Researcher: The target is the SH3b domain-containing protein from an unclassified Alkalinema, and the binder is a nanobody. Both chains are numbered sequentially.
Target sequence: MILLAISPRAVANHAFYTKPEINSSGDYLTNAGPVQGSVSSGSLQAGALWRVVSSRLNCRQDSELTAAISRTFSQGTILQADLGRGGSDEVLYNAKDRQGKTWMRVRSRNGQSYQCYVRANKQYIQPVMTR
Starting nanobody, the first template: QVQLVESGGGLVQAEGSLRLSCLVSGDTFDDAYLGWYRQAPGKQREFVARILDPDNIDYADSVRGRFTISKDNSKKTLYLQMGSLQPEDTAVYYCRLYDEPDYWGQGTQVTVSS

In silico complex, binder last:
Amino acid sequence: MILLAISPRAVANHAFYTKPEINSSGDYLTNAGPVQGSVSSGSLQAGALWRVVSSRLNCRQDSELTAAISRTFSQGTILQADLGRGGSDEVLYNAKDRQGKTWMRVRSRNGQSYQCYVRANKQYIQPVMTR
Amino acid sequence: QVQLVESGGGLVQAEGSLRLSCLVSGDTFDDAYLGWYRQAPGKQREFVARILDPDNIDYADSVRGRFTISKDNSKKTLYLQMGSLQPEDTAVYYCRLYDEPDYWGQGTQVTVSS
């Protein structure tokens, strides 16, 4: 019924991007790959878009809890995984720190890089689901 | 909920020693970076030392060789053994649990008399 707005190919692609890989501690191992489609129309798609679900979330200059904080996001903020221009495998996996915790480099909703990392755990961020 | 409680501060003569303790309640002690900071009157809080495990320890240059940081995972306690104390080491010492967000103790006063 709701599928009239989604092409058959878009539905198939959303199955791969709607559930990023997550471990038993709630750390996201992947950023669910590149966003398919366009954000200029105001629609959001599953994939590289993430919502801050904690009341506050620090963004740090490196993928470590010891790194300096460059900015803080409030609940509800939409972030884009900073996929860079490298190979697909590199941009799909979140960085790991010395404690084995995962970190995601982020951009603004509109793609401007913040050049900082957030903790990539379900407690703090969750993927934006389109359907 | 995480709580950090420092103890072991006090008045000591120059060249003396003190051992600070920080008892940590909560689930994350064994796998967390823990550290000590200090703040002298009228100064900004400064880094002293941090430890994840025996292979991952950092010291500020001003304390290297005089202070030793350690963890006791069974007691959930962070230690700072301070030796060769000088008047410039006088400060309130704070323990920190590195997490998201960070947690801080209330501080313990160390006063080094000349």
């Amino acid at each position: 019924m709701i599928l009239l707005a989604i092409s058959p190919r878009a539905v198939a692609n959303h199955a791969f991007y709607t559930k990023p890989e997550i471990n038993s501690s709630g750390d996201y191992l992947t950023n669910a790959g590149p966003v398919q489609g366009s954000v200029s129309s105001g629609s959001l798609q599953a994939g590289a878009l993430w919502r801050v679900v904690s009341s506050r979330l620090n963004c740090r200059q490196d993928s470590e809890l010891t790194a300096a904080i460059s900015r803080t996001f409030s609940q509800g903020t939409i972030l884009q995984a900073d996929l860079g221009r490298g190979g697909s495998d590199e941009v799909l996996y979140n960085a790991k720190d010395r404690q084995g915790k995962t970190w995601m480099r982020v951009r603004s909703r509109n793609g401007q890089s913040y050049q900082c990392y957030v903790r990539a755990n379900k407690q703090y961020i969750q993927p934006v689901m389109t359907r | 909920q995480v709580q950090l409680v420092e103890s072991g501060g006090g008045l000591v003569q120059a060249e003396g020693s003190l051992r600070l303790s920080c008892l940590v309640s909560g689930d994350t002690f064994d796998d967390a970076y823990l550290g000590w900071y200090r703040q002298a009157p009228g100064k900004q809080r400064e880094f002293v030392a941090r430890i994840l495990d025996p292979d991952n320890i950092d010291y500020a240059d001003s304390v290297r060789g005089r202070f030793t940081i350690s963890k006791d995972n069974s007691k959930k306690t962070l230690y700072l053994q301070m030796g060769s104390l000088q008047p410039e080491d006088t400060a309130v010492y704070y323990c920190r649990l590195y997490d998201e967000p960070d947690y801080w103790g209330q501080g313990t006063q160390v006063t080094v008399s000349s």
Nobody has made or tested any of these binders; structures and binding effects alike are computed predictions. The first mutant carries Y33H in CDR1 and E100D in CDR3. How does it fare?

Modeller: It is expected to be a far weaker binder, so the template stays. In the template, Y33 packs on target T66 and hydrogen-bonds to R98. E100 does more: it packs on L57, N58, R119 and Y124, its side chain hydrogen-bonds to N58 and forms a salt bridge with R60, and its backbone hydrogen-bonds to Y124. The mutant has no reliable modelled pose, so its new contacts can't be read. Aspartate keeps the charge but is shorter, which may cost reach; the pair doesn't show which substitution matters more.

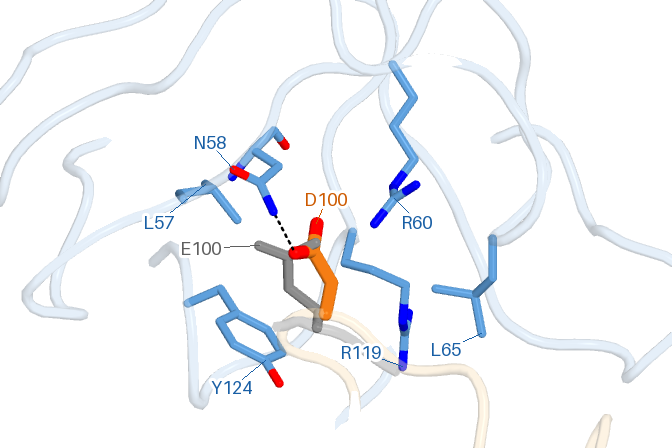
Close-up of E100D, with the old side chain in gray, the new one in orange and target residues L57, N58, R60, L65, R119 and Y124 in blue. These views use one predicted model apiece and draw its polar contacts as dashes; some don't hold up in repeat predictions, and the text doesn't count them.

Researcher: Next, on the same template: R50G in CDR2, with D99L and D102N in CDR3.

Modeller: Predicted affinity is far lower, and the template is kept. R50 packs on target T66, the backbone of D99 hydrogen-bonds to R60, and D102 only grazes R60. Glycine has no side chain to pack with, and the other two substitutions remove negative charge near a positive residue, a plausible reason for the loss. The model can't place this mutant with confidence, and the three effects can't be separated.

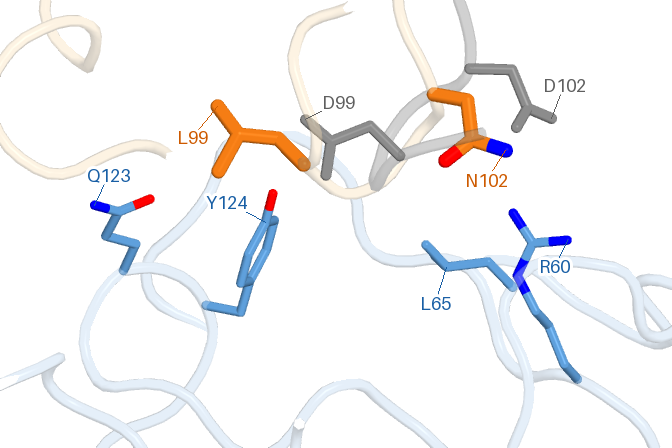
Close-up of D99L and D102N with target residues R60, L65, Q123 and Y124.

Researcher: What about Y33W in CDR1 with R50I and N56K in CDR2?

Modeller: This one ranks far worse, leaving the template unchanged. Y33 and R50 both pack on target T66, while Y33 and N56 each hydrogen-bond to R98. N56K sets a positive side chain where the partner is an arginine, so repulsion may contribute. Again the predicted pose is too uncertain to show what the new residues touch, and tryptophan and isoleucine could share the blame.

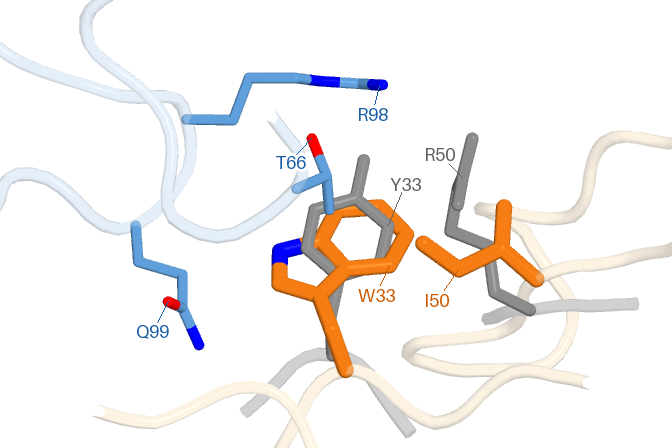
Close-up of Y33W and R50I with target residues T66, R98 and Q99.

Researcher: And R50L in CDR2 together with Y98N and D102S in CDR3?

Modeller: The mutant is predicted to destabilize the complex severely; the template stands. Y98 packs on target L65 and T66, next to the T66 contact made by R50. Asparagine is smaller and not aromatic, so it probably covers that patch less well. D102S also removes a negative charge near R60. No dependable pose emerges, and the loss belongs to the three substitutions jointly.

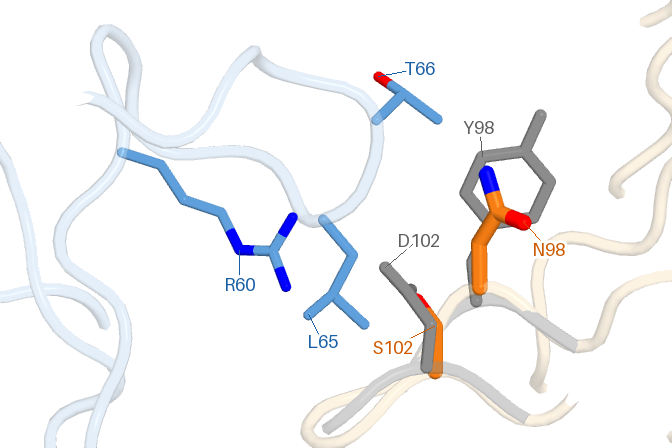
Close-up of Y98N and D102S, laid onto the earlier design's pose, with target residues R60, L65 and T66.

Researcher: Now R50L again, this time with D99V and E100Y in CDR3.

Modeller: A far weaker binder is expected, and the template doesn't change. E100Y swaps an acid for a neutral aromatic, so the side chain's salt bridge with target R60 can't survive. That is a likely contributor, though R50L and D99V change too. D99 contributes a hydrogen bond to R60 through its backbone, and whether valine keeps it is unknown, because the modelled placement isn't trustworthy.

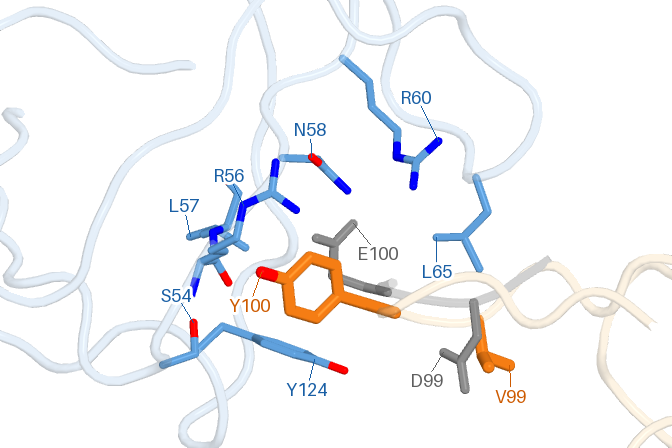
Close-up of E100Y and D99V, laid onto the earlier design's pose, with target residues S54, R56, L57, N58, R60, L65 and Y124.

Researcher: Suppose position 100 takes a larger aromatic: E100W, with P101G beside it in CDR3.

Modeller: That mutant ranks far worse too, so the template holds. Tryptophan is bulky and uncharged; it can't replace E100's salt bridge with target R60, and its size may not suit the space among L57, N58, R119 and Y124. P101 makes only slight contact with N58, but glycine is more flexible than proline, so P101G may also matter. The mutant's own contacts remain unresolved.

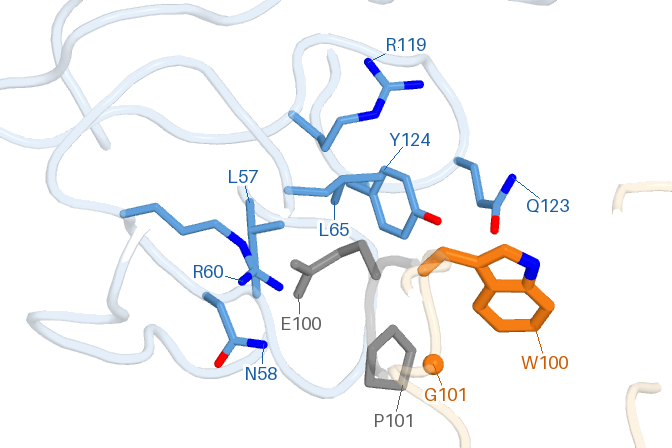
Close-up of E100W and P101G, laid onto the earlier design's pose, with target residues L57, N58, R60, L65, R119, Q123 and Y124.

Researcher: Turning to CDR1 alone, what do A32D and Y33I do?

Modeller: Predicted affinity is higher, and this mutant becomes the template. I33 gives up Y33's hydrogen bond to target R98 and its packing on T66, and packs on Q99 instead. Position 32 touches Q99 only lightly before and after. Elsewhere, the unchanged L52 in CDR2 gains packing on R98. A compact nonpolar residue at 33 may fit better here, but the two substitutions arrive together, so neither can claim the gain.

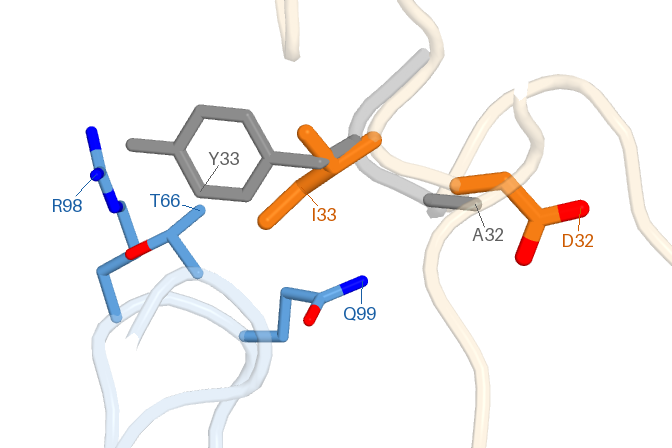
Close-up of Y33I and A32D with target residues T66, R98 and Q99.

Researcher: With D32 and I33 in place, the next mutant has one substitution, D99E in CDR3.

Modeller: It is expected to be a stronger binder and takes over as the template. The listed contact is the same before and after: the residue's backbone hydrogen-bonds to target R60. The contacts therefore don't explain the gain. Glutamate keeps the negative charge on a longer side chain, and since nothing else changes, the predicted benefit belongs to this substitution.

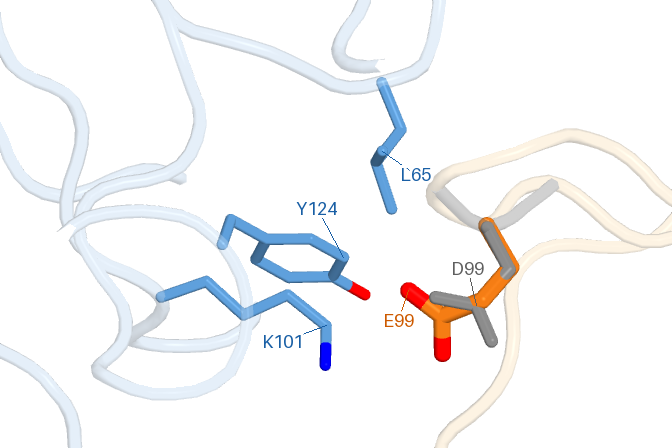
Close-up of D99E with target residues L65, K101 and Y124.

Researcher: On that template, R50S in CDR2 and D102N in CDR3?

Modeller: The pair is predicted to destabilize the complex by a wide margin, so E99 stays in a template that is otherwise untouched. In this template R50 packs on target T66 but sits near the like-charged R98, and D102 forms a salt bridge with R60. S50 relieves the like charge yet offers little surface, while N102 can't form a salt bridge. Either could hurt; without a confident pose, the shares are unknown.

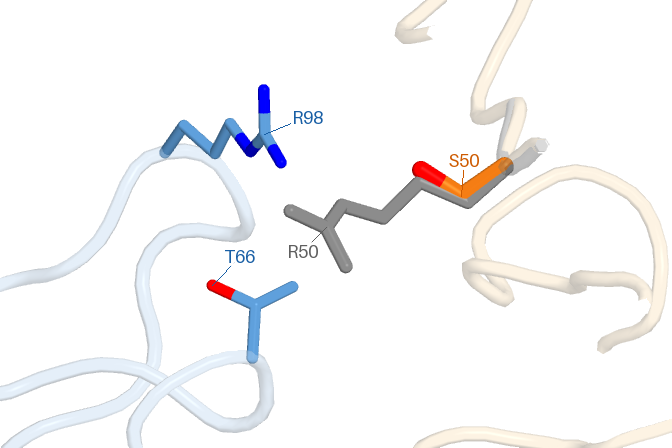
Close-up of R50S, laid onto the earlier design's pose, with target residues T66 and R98.

Researcher: Then Y98F with E100A, both in CDR3.

Modeller: This mutant ranks far worse, and the template remains. Phenylalanine retains the ring that could pack on target L65 and T66, losing only the hydroxyl. Alanine strips away E100's charge and most of its side chain, and with them the means to bond to N58 and R60. E100A therefore looks like the heavier loss, but that is inference: the two aren't tested apart, and the pose is unclear.

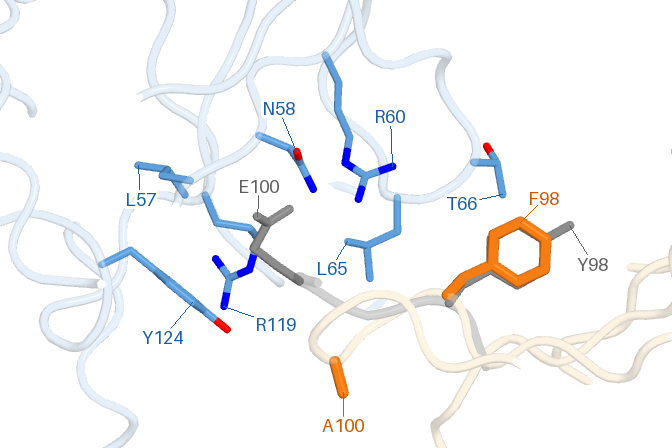
Close-up of E100A and Y98F, laid onto the earlier design's pose, with target residues L57, N58, R60, L65, T66, R119 and Y124.

Researcher: What happens when CDR2 takes R50W, N56D and D58K together?

Modeller: Predicted affinity is higher, and all three substitutions pass into the template. W50 packs on both target T66 and R98, where R50 packed on T66 and placed like charge near R98. D56 packs on R98 and forms a salt bridge with it, whereas N56 barely reached it. K58 has no steady target contact, replacing D58's faint touch on R98. I33 also gains packing on R98. Aromatic surface and negative charge both plausibly suit an arginine, though the gain is shared.

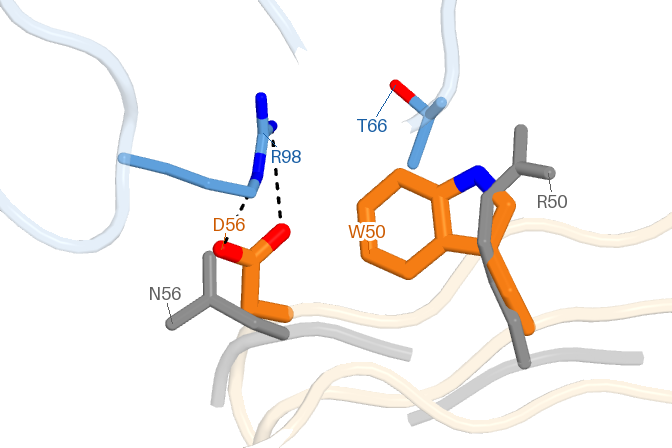
Close-up of R50W and N56D with target residues T66 and R98.

Researcher: E100D comes back here, by itself, on the new template.

Modeller: It is expected to be a far weaker binder, so E100 is retained. This time the pose is readable. D100 still forms the salt bridge with target R60, a hydrogen bond to N58 and the backbone hydrogen bond to Y124. It loses packing on L57 and R119 and the hydrogen bond to N58's backbone. The shorter side chain probably explains the lost reach, and the substitution alone carries the predicted penalty.

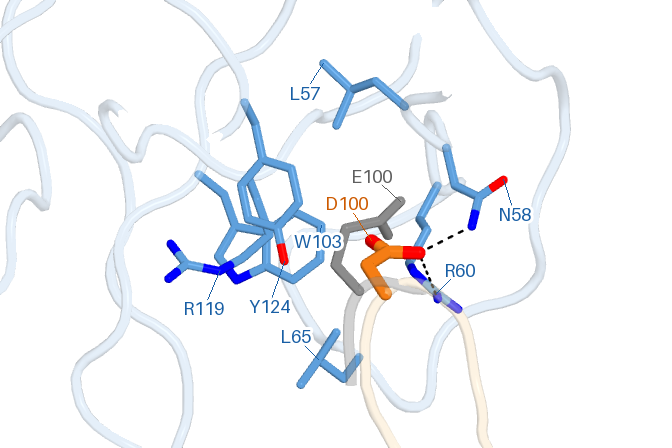
Close-up of E100D with target residues L57, N58, R60, L65, W103, R119 and Y124.

Researcher: And Y98W with E99L, again in CDR3?

Modeller: The mutant ranks far worse; the template is unaltered. Oddly, the contacts look intact. W98 still packs on target L65 and T66 and even adds a hydrogen bond to L65's backbone, while L99 keeps the backbone hydrogen bond to R60. The contact list doesn't account for the drop. E99L does remove a negative charge, which may matter, but the pair can't settle it.

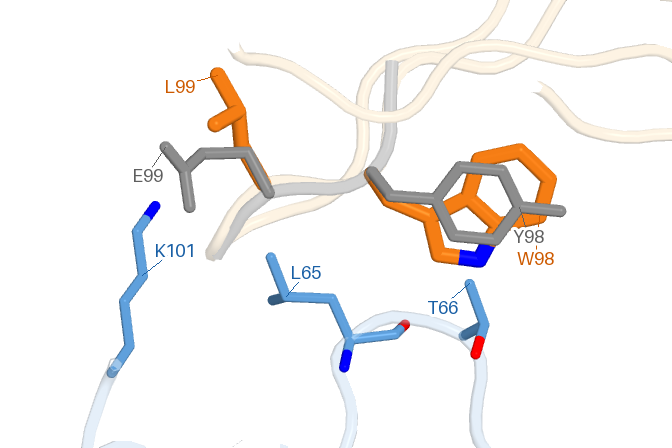
Close-up of Y98W and E99L with target residues L65, T66 and K101.

Researcher: Next come W50Q and D56L in CDR2, plus Y98H in CDR3.

Modeller: Predicted affinity is far lower, and the template keeps all three residues. W50 packs on target T66 and R98, D56 pairs its charge with R98, and Y98 covers L65 and T66. Q50 lacks the aromatic surface and L56 lacks the charge, so the hold on R98 is likely weakened. The mutant's placement is too uncertain to confirm this or divide the loss.

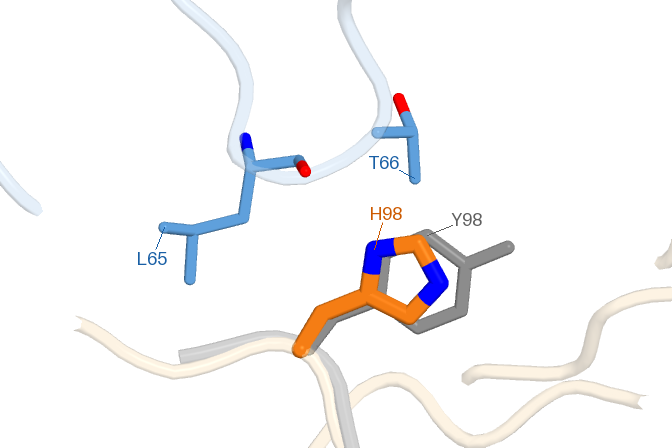
Close-up of Y98H, laid onto the earlier design's pose, with target residues L65 and T66.

Researcher: How about D32S in CDR1, combined with E100D?

Modeller: It is predicted to be a far weaker binder, so the template stays put. Position 32 only brushes target Q99, with either residue. D100 keeps its salt bridge with R60, a hydrogen bond to N58 and the backbone hydrogen bond to Y124, but its packing shrinks to N58. E100D alone already brings a large predicted loss, so it probably accounts for much of this one; D32S's own effect stays hidden.

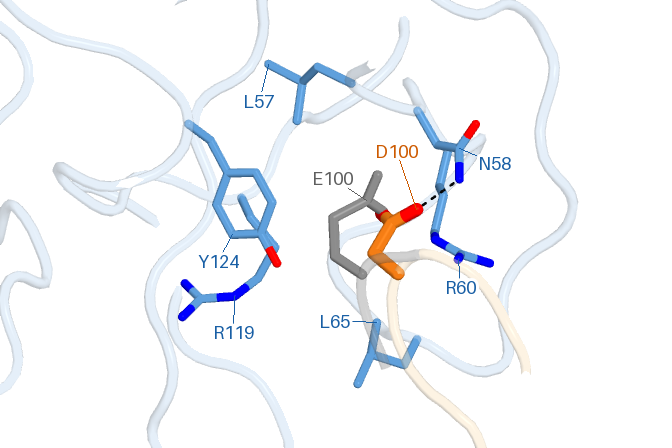
Close-up of E100D with target residues L57, N58, R60, L65, R119 and Y124.

Researcher: And D32Q with Y98L and E100N?

Modeller: This mutant ranks far worse, and the template is not replaced. N100 is neutral, so E100's salt bridge with target R60 is gone, a probable part of the loss. L98 is nonpolar but lacks the aromatic ring that packs on L65 and T66. No pose is reliable enough to show the new contacts, and the three substitutions remain entangled.

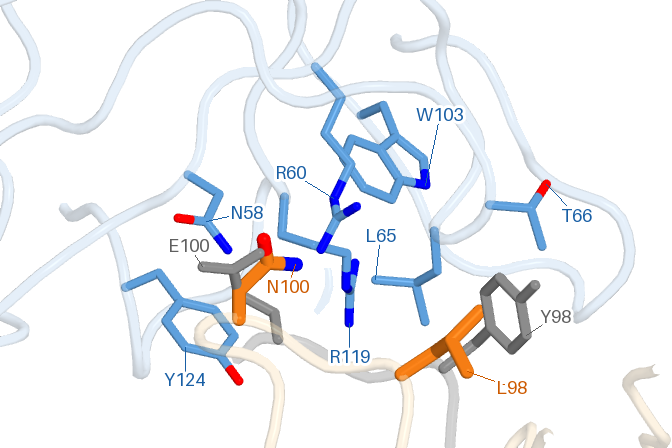
Close-up of E100N and Y98L with target residues N58, R60, L65, T66, W103, R119 and Y124.

Researcher: Which design is best overall?

Modeller: The template formed by R50W, N56D and D58K, which also carries A32D, Y33I and D99E. It is expected to be a far stronger binder than the starting nanobody, with a confident modelled interface.
Final design: QVQLVESGGGLVQAEGSLRLSCLVSGDTFDDDILGWYRQAPGKQREFVAWILDPDDIKYADSVRGRFTISKDNSKKTLYLQMGSLQPEDTAVYYCRLYEEPDYWGQGTQVTVSS

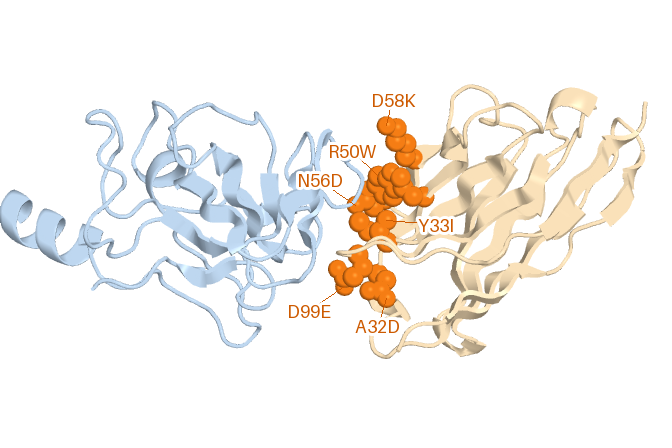
The whole final complex, target pale blue and binder pale orange, with the side chains that differ from the start as orange spheres.

Researcher: What, then, does this target want from a binder?

Modeller: The predictions favor an acid of the right length at position 100. Glutamate reaches target N58 and R60 while packing on L57, R119 and Y124; aspartate alone is much worse, and every mutant with tyrosine, tryptophan, alanine or asparagine there also falls far behind.

At 99, glutamate beats aspartate on its own, while leucine and valine appear only in losing combinations. At 98, keep tyrosine against L65 and T66: no mutant that replaces it ranks better, though none tests it alone. Keep D102 as well, for its salt bridge with R60, with the same caveat.

Around R98, the favored set is tryptophan at 50, aspartate at 56 and isoleucine at 33, beside L52. Small, polar or aliphatic residues at 50, and lysine or leucine at 56, occur only in mutants that rank far worse. These gains come from grouped substitutions, so the individual shares are uncertain, as are the roles of D32 and K58.

Overall, the predictions favor negative charge facing R60 and R98 and aromatic surface over T66. They advise against shortening or neutralizing E100, or adding positive charge beside R98.